A strand edge next to a greasy helical surface poses two chemical problems at once: backbone groups need hydrogen-bond partners, and nonpolar side chains need cover from water. The site examined here, on a cyanobacterial aminomethyltransferase folate-binding domain-containing protein, has both features. All structures and binding effects described below come from prediction rather than measurement.

The target sequence is: MSYLDQILGAAIFDPSGLPKSYYVSLETADISWVQTIFQALGLQALLQSTFQVDEFRHAVIHGTHYHALIVRKSSCYVAILIRQRELFVSEALIDWALQFDPATLAEDSRFTSA

The starting design, an 81-residue minibinder, is: SERVVFEMELIDADGNDLKIIIFLVQDENGKKFLRIEIEEKAGDNTPLPPGPSAKEYEEPLQKNQKPVVEILAKIQEKFNQ

Folding the sequences together gives this model.
Amino acid sequence: MSYLDQILGAAIFDPSGLPKSYYVSLETADISWVQTIFQALGLQALLQSTFQVDEFRHAVIHGTHYHALIVRKSSCYVAILIRQRELFVSEALIDWALQFDPATLAEDSRFTSA
Amino acid sequence: SERVVFEMELIDADGNDLKIIIFLVQDENGKKFLRIEIEEKAGDNTPLPPGPSAKEYEEPLQKNQKPVVEILAKIQEKFNQ
Repeated sequence: MSYLDQILGAAIFDPSGLPKSYYVSLETADISWVQTIFQALGLQALLQSTFQVDEFRHAVIHGTHYHALIVRKSSCYVAILIRQRELFVSEALIDWALQFDPATLAEDSRFTSA
Repeated sequence: SERVVFEMELIDADGNDLKIIIFLVQDENGKKFLRIEIEEKAGDNTPLPPGPSAKEYEEPLQKNQKPVVEILAKIQEKFNQ
């Protein structure tokens, strides 16, 4: 079983938090979660400012039906929605997410791009 | 009862991991509130003892508590549907 099989949606945000692209499945077709991730990036920026720290590693939103893992890449943030049965964020999952390119989902029949 | 609703890791100026964990807590009377736990670890993932560094983050967080809680409520509302 691969991490890719567990993804329910993904999105790319520029460093300012503006959504650039996203990929939705049937379960995530209501894209309000993209706006929610934008709010989480705002929370991240507020906490970095509050604590006067320079670097963001990752964030996780824990949900009833899915989790959102947010990682920082060199020029963007990547958010991945993962089915709730994966109850913890591991170093291996974070490392995988850092290498994952959401654009590969454009060729996956489970997803529709926007 | 309590459950984790949000967590985030940052890197502080000394290169140590700063982990912020936010719990949704429901007490015996059914009242709900957020509890924020702050944990600092050495860069090799060795936990630091609880102490002054964790306390140093509590006062600045208190000053920004309202916007933090407001954003978390919106996040929780969407992800707990």

The binder's first strand pairs with the target strand from Glu55 to His62, while its helix lies across target Thr36, Leu43 and Leu46. Several binder side chains gather around target Phe51. Each variant carries mutations in the binder and is compared with the parent sequence, the best design up to that point.

The binder with E7Y/E9M/F79M is predicted to be a weaker hit than the parent sequence. Strand pairing survives, but Tyr7 lacks the hydrogen bond that Glu7 makes to target His62. In the helix, Met79 misses target Ala68 and Leu81, which the phenylalanine ring reaches. Either loss could contribute, and the starting design stays.

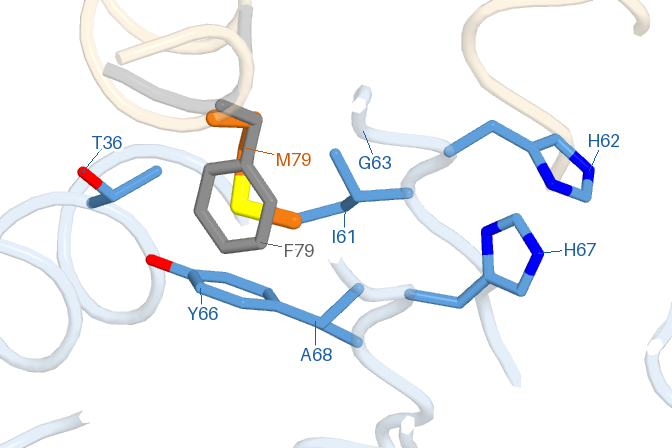
F79M near target Thr36, Ile61 and Tyr66, with the old side chain gray, the new one orange and target residues blue. These views use one predicted model apiece and draw its polar contacts as dashes; a bond that most other predictions lack is treated as absent in the text.

M8V probably gives a worse binder, by prediction, and is dropped. Met8 extends from the first strand to target Gln44, Leu47, Phe56 and Ala59. Valine has less reach, but this variant cannot be placed reliably on the target, so the cause is uncertain.

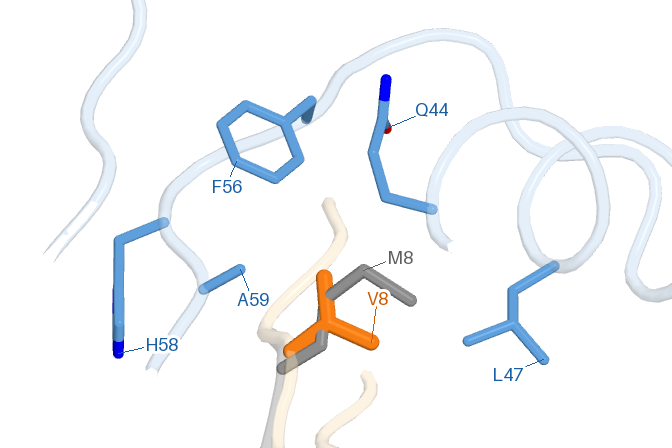
M8V with target Gln44, Leu47, Phe56 and Ala59.

With E9D/I75M/N80L, predicted binding deteriorates, and the parent sequence stands. Asp9 keeps the strand pairing, and Met75 adds contact with target Gln39. Leu80 holds target Thr64 through its backbone but has no polar side chain to offer, while binder Lys78 loses its contacts with target Ser32, Trp33 and Thr36. The individual effects cannot be separated.

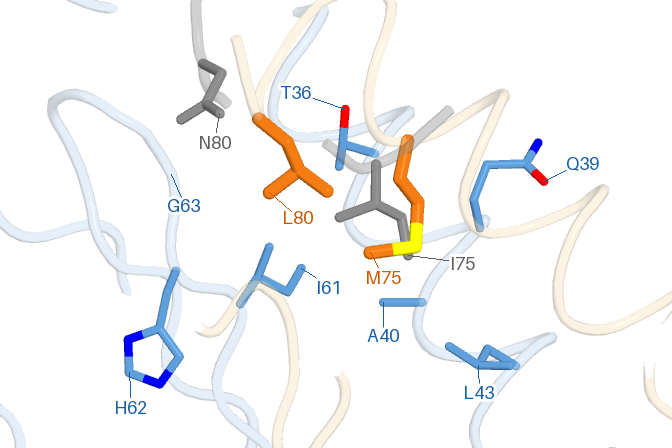
I75M and N80L with target Thr36, Gln39, Ile61 and His62.

As for N80Q, predicted binding improves. At the helix end, Asn80 hydrogen-bonds to target Thr64, whereas Gln80 bonds to the backbone of target His62. In this setting the longer amide may reach the strand edge more easily. The variant becomes the parent sequence.

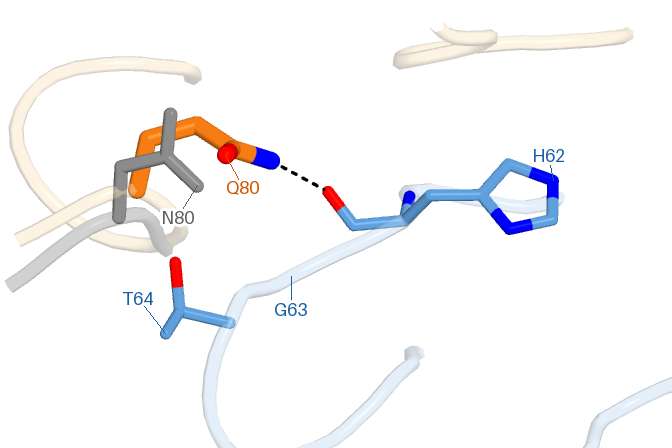
N80Q with target His62, Gly63 and Thr64.

Under V5I/M8H/L61I, interaction with the target is expected to be strongly disfavoured. No dependable complex emerges, and the variant is discarded. In the parent sequence, Val5 pairs with target His62 and Leu61 touches target Phe51. A polar imidazole may suit the largely nonpolar surroundings of Met8 poorly, although any of the mutations could be responsible.

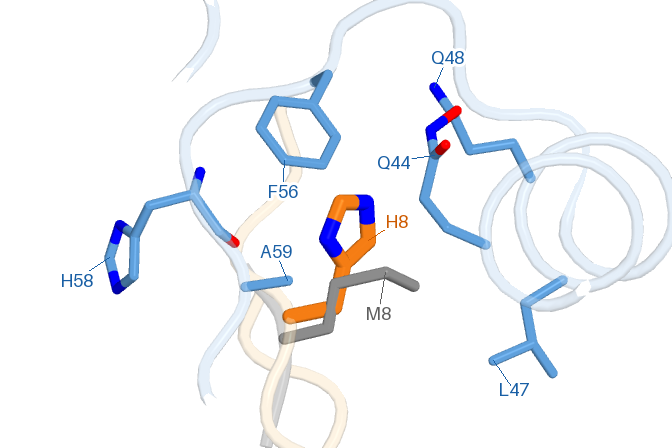
M8H with target Gln44, Leu47, Phe56 and Ala59.

When binding is examined for P60Y/I75Q, the computed result is a large loss, and the parent sequence is kept. Pro60 only grazes target Thr50, whereas Ile75 nestles among target Thr36, Gln39, Ala40 and Ile61. Burying an amide there could be costly, as could accommodating a tyrosine at 60, but the model is too uncertain to distinguish them.

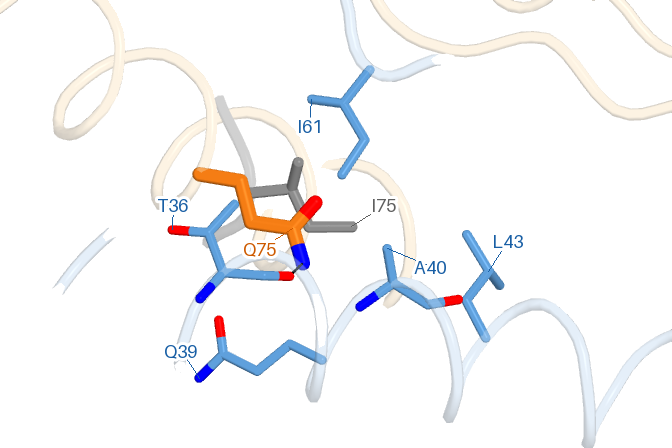
I75Q with target Thr36, Ala40, Leu43 and Ile61.

The binder with R3L/N64S/Q80M is predicted to be a far weaker hit and is set aside. Arg3 has no lasting target contact, but Asn64 hydrogen-bonds to target Thr50 and Gln80 to the target His62 backbone. Serine is shorter and methionine has no side-chain amide, so both bonds may be at risk. There is no trustworthy structure to confirm this.

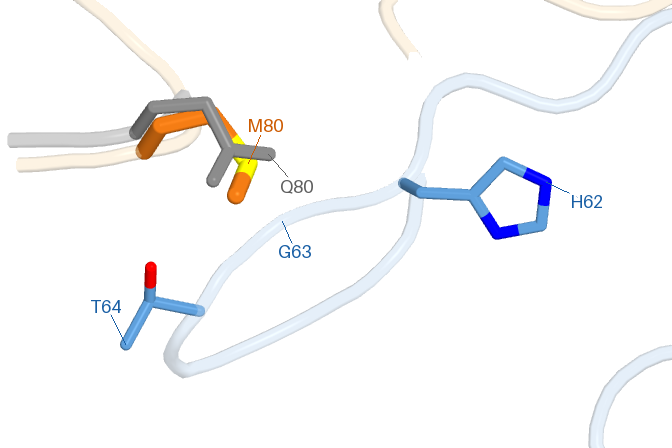
Q80M with target His62, Gly63 and Thr64.

E7D/M8L/L10A is predicted to give a much worse binder and is also dropped. The mutations shorten the reach of Glu7, which bonds to target His62, of Met8, and of Leu10, which rests against target Val53 and Phe56. Their combined retreat may undermine the paired strand, though its position can no longer be modelled with confidence.

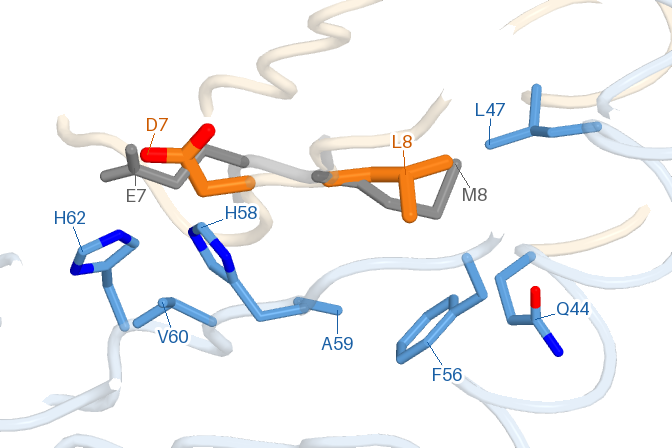
M8L and E7D with target Leu47, Phe56, Val60 and His62.

With E9L, predicted binding improves over the parent sequence, and the mutation is carried forward. Leu9 keeps the backbone hydrogen bonds and packing that Glu9 has with target Arg57 and His58, while binder Asp17 loses its salt bridge to target Arg57. These contacts do not explain the gain. Leucine may favour the strand conformation, or cover those side chains at a lower desolvation cost.

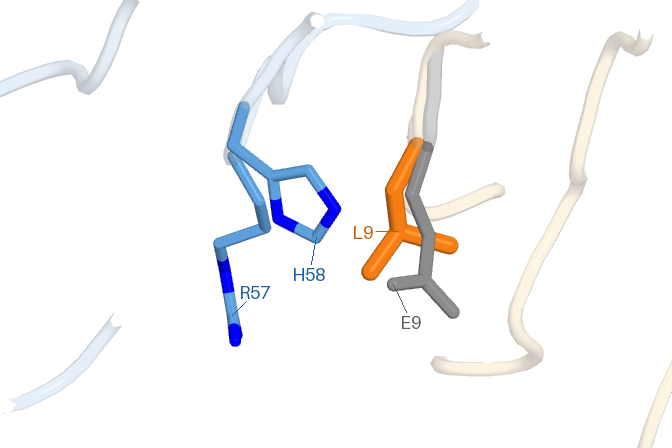
E9L with target Arg57 and His58.

In the case of A13K/Q76I/Q80N, predicted binding improves, giving a new parent sequence. The restored Asn80 now hydrogen-bonds to both target Thr64 and the target His62 backbone. Lys13, in a loop, brushes target Gln52 and Val53, while position 76 stays clear of the target. The added bond is a plausible contributor, but its effect is not isolated.

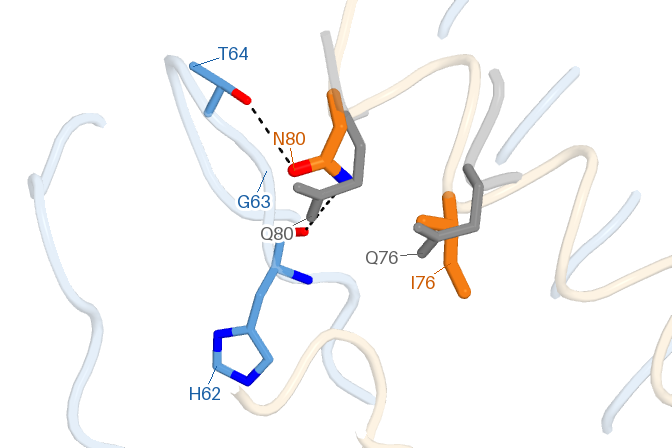
Q80N and Q76I with target His62, Gly63 and Thr64.

Under E40L/P60M, interaction with the target is expected to be favoured, and both mutations are retained. Pro60 lies against target Thr50, whereas Met60 joins the cluster around target Phe51. Methionine can mould itself to an aromatic ring, and replacing proline may steady the helix. Leu40, in the third strand, makes no persistent target contact but could help indirectly.

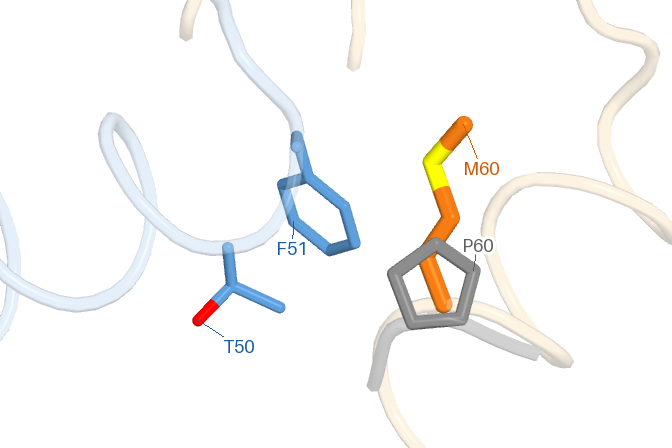
P60M with target Thr50 and Phe51.

For L10Y, the computed result is parity with the parent sequence, which stays. Leu10 touches target Leu47, Phe51, Val53 and Phe56. Tyr10 gives up target Phe51 but hydrogen-bonds to target Gln44 and the backbone of target Gln48. The new polar contacts may simply offset the lost packing and the cost of desolvating a hydroxyl.

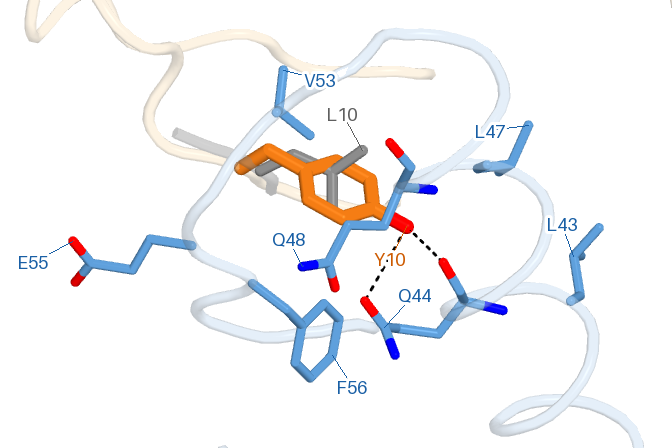
L10Y with target Gln44, Leu47, Gln48 and Phe56.

The binder with L10Y/A73S is predicted to be a comparable hit and is not adopted. Tyr10 makes the same exchange of packing for hydrogen bonds. Helix position 73 stays off the target as either alanine or serine, consistent with its adding little.

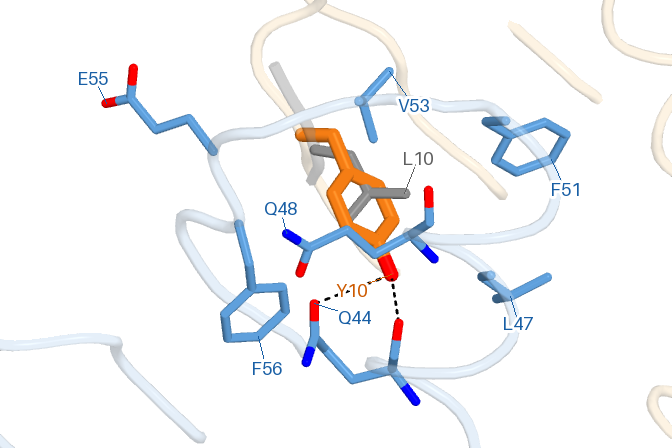
L10Y with target Gln44, Gln48, Phe51 and Phe56.

V4N is probably a neutral change, by prediction, so Val4 remains. This first-strand valine makes only glancing contact with target His62. Asn4 hydrogen-bonds to that histidine, but binder Glu7 stops doing so, suggesting that one partner merely replaces another.

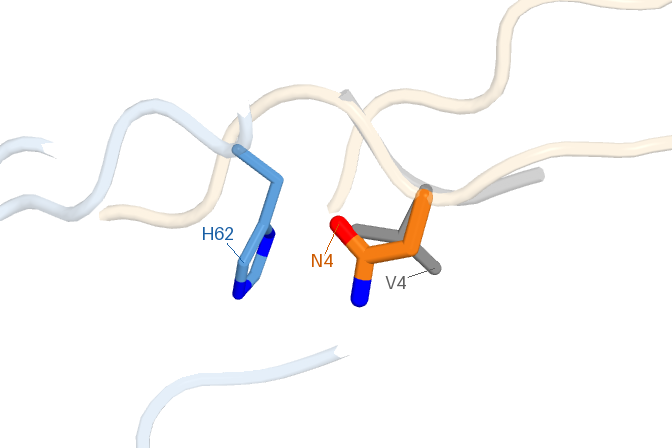
V4N with target His62.

With K78D, predicted binding holds steady, and the parent sequence is unchanged. Lys78 leans on target Thr36, while Asp78 scarcely reaches target Thr36 and Gln39. Binder Phe79 and Asn80 lose backbone-directed hydrogen bonds as packing increases elsewhere. Tolerance of the reversal suggests that charge matters little here.

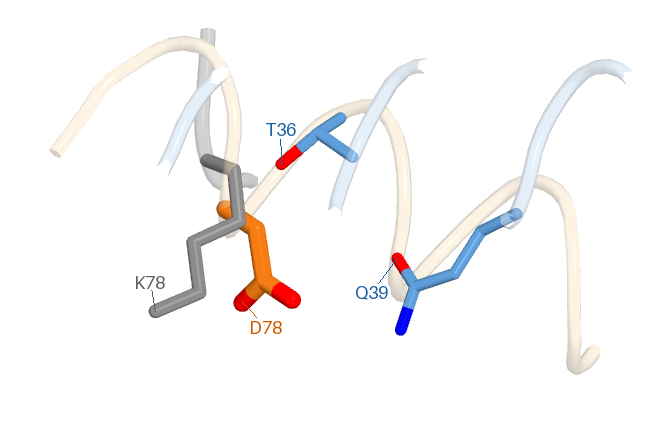
K78D with target Thr36 and Gln39.

As for I38V, predicted binding is essentially unaffected, and Ile38 is kept. Shortening this third-strand side chain removes its contact with target Phe51. The other binder residues around the ring presumably provide enough cover.

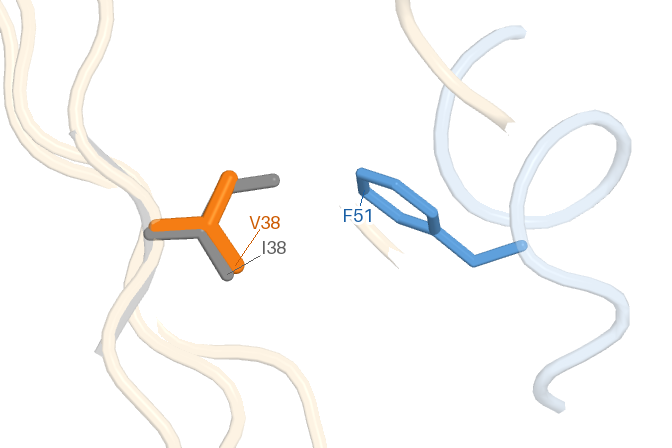
I38V with target Phe51.

Under M8V, now in the current parent sequence, interaction is expected to be about unchanged, and Met8 stays. Val8 retains target Phe56 but loses target Gln44, Leu47 and Ala59, while binder Val68 and Ile75 gain contact with target Leu43. The same mutation is unfavourable in the starting design, so the intervening changes apparently make methionine's reach less necessary.

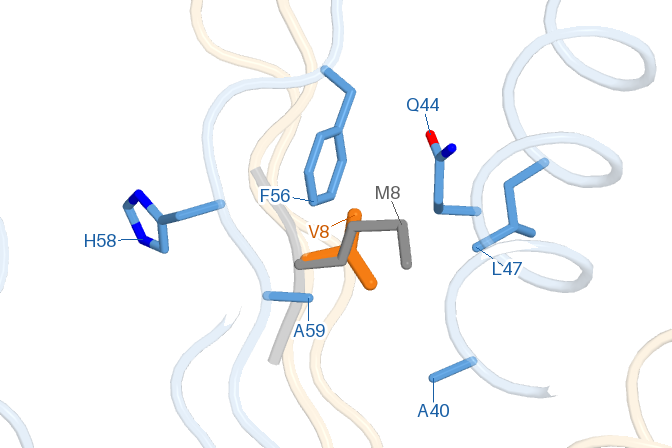
M8V with target Ala40, Gln44, Leu47 and Phe56.

When binding is examined for L18P, the computed result is a large loss, and the variant is rejected. Pro18, in the second strand, loses leucine's contact with target Phe51, and binder Ile20 comes away from the ring too. Binder Phe6 and Met8 also shed contacts, although Lys13 gains a hold on target Asp54. Proline lacks a backbone NH and probably distorts the sheet, spreading the damage.

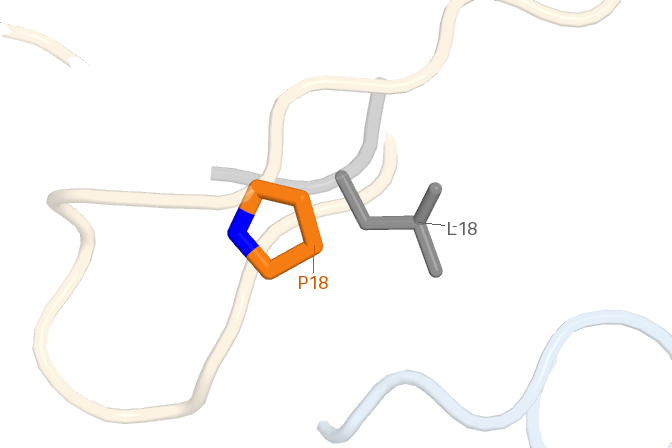
L18P, with the old binder laid onto the new pose and no target residue near enough to be drawn.

The best design overall carries E9L/A13K/E40L/P60M/Q76I, with position 80 back at asparagine. Its modelled interface is confident, and it is predicted to bind far better than the starting design.

Its sequence is: SERVVFEMLLIDKDGNDLKIIIFLVQDENGKKFLRIEIELKAGDNTPLPPGPSAKEYEEMLQKNQKPVVEILAKIIEKFNQ

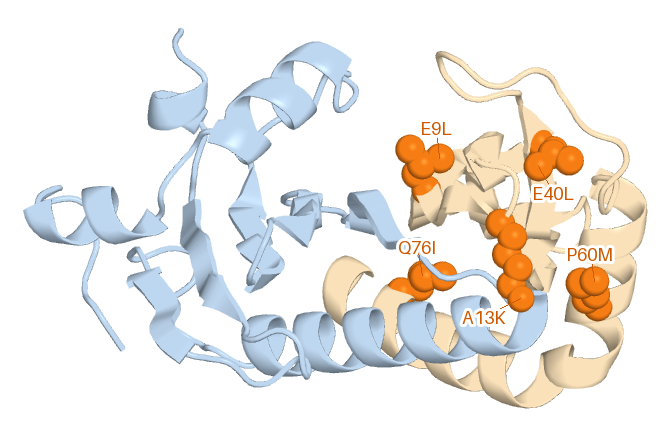
The final complex, with the target pale blue, the binder pale orange and side chains that differ from the start as orange spheres.

The predictions favour a binder whose residues 5 to 11 pair with the target strand, with leucine over glutamate at 9 and a hydrogen-bond partner for target His62. Nonpolar Phe6, Met8 and Leu10 face the adjoining surface, although valine at 8 and tyrosine at 10 are tolerated in the improved background. Target Phe51 is covered by binder Leu18, Ile20, Ile38, Tyr57, Met60 and Leu61, of which Ile38 can be trimmed. Along the binder helix, the favoured design keeps nonpolar side chains at 68, 71, 72 and 75, an aromatic ring at 79 and amides at 64 and 80.

The clearest thing to avoid is proline at binder position 18. Polar residues at 8 or 75, loss of the amides and shortening several first-strand side chains together also accompany predicted losses, but only in combined variants. Extra hydrogen bonds bring no expected benefit where they displace an existing contact.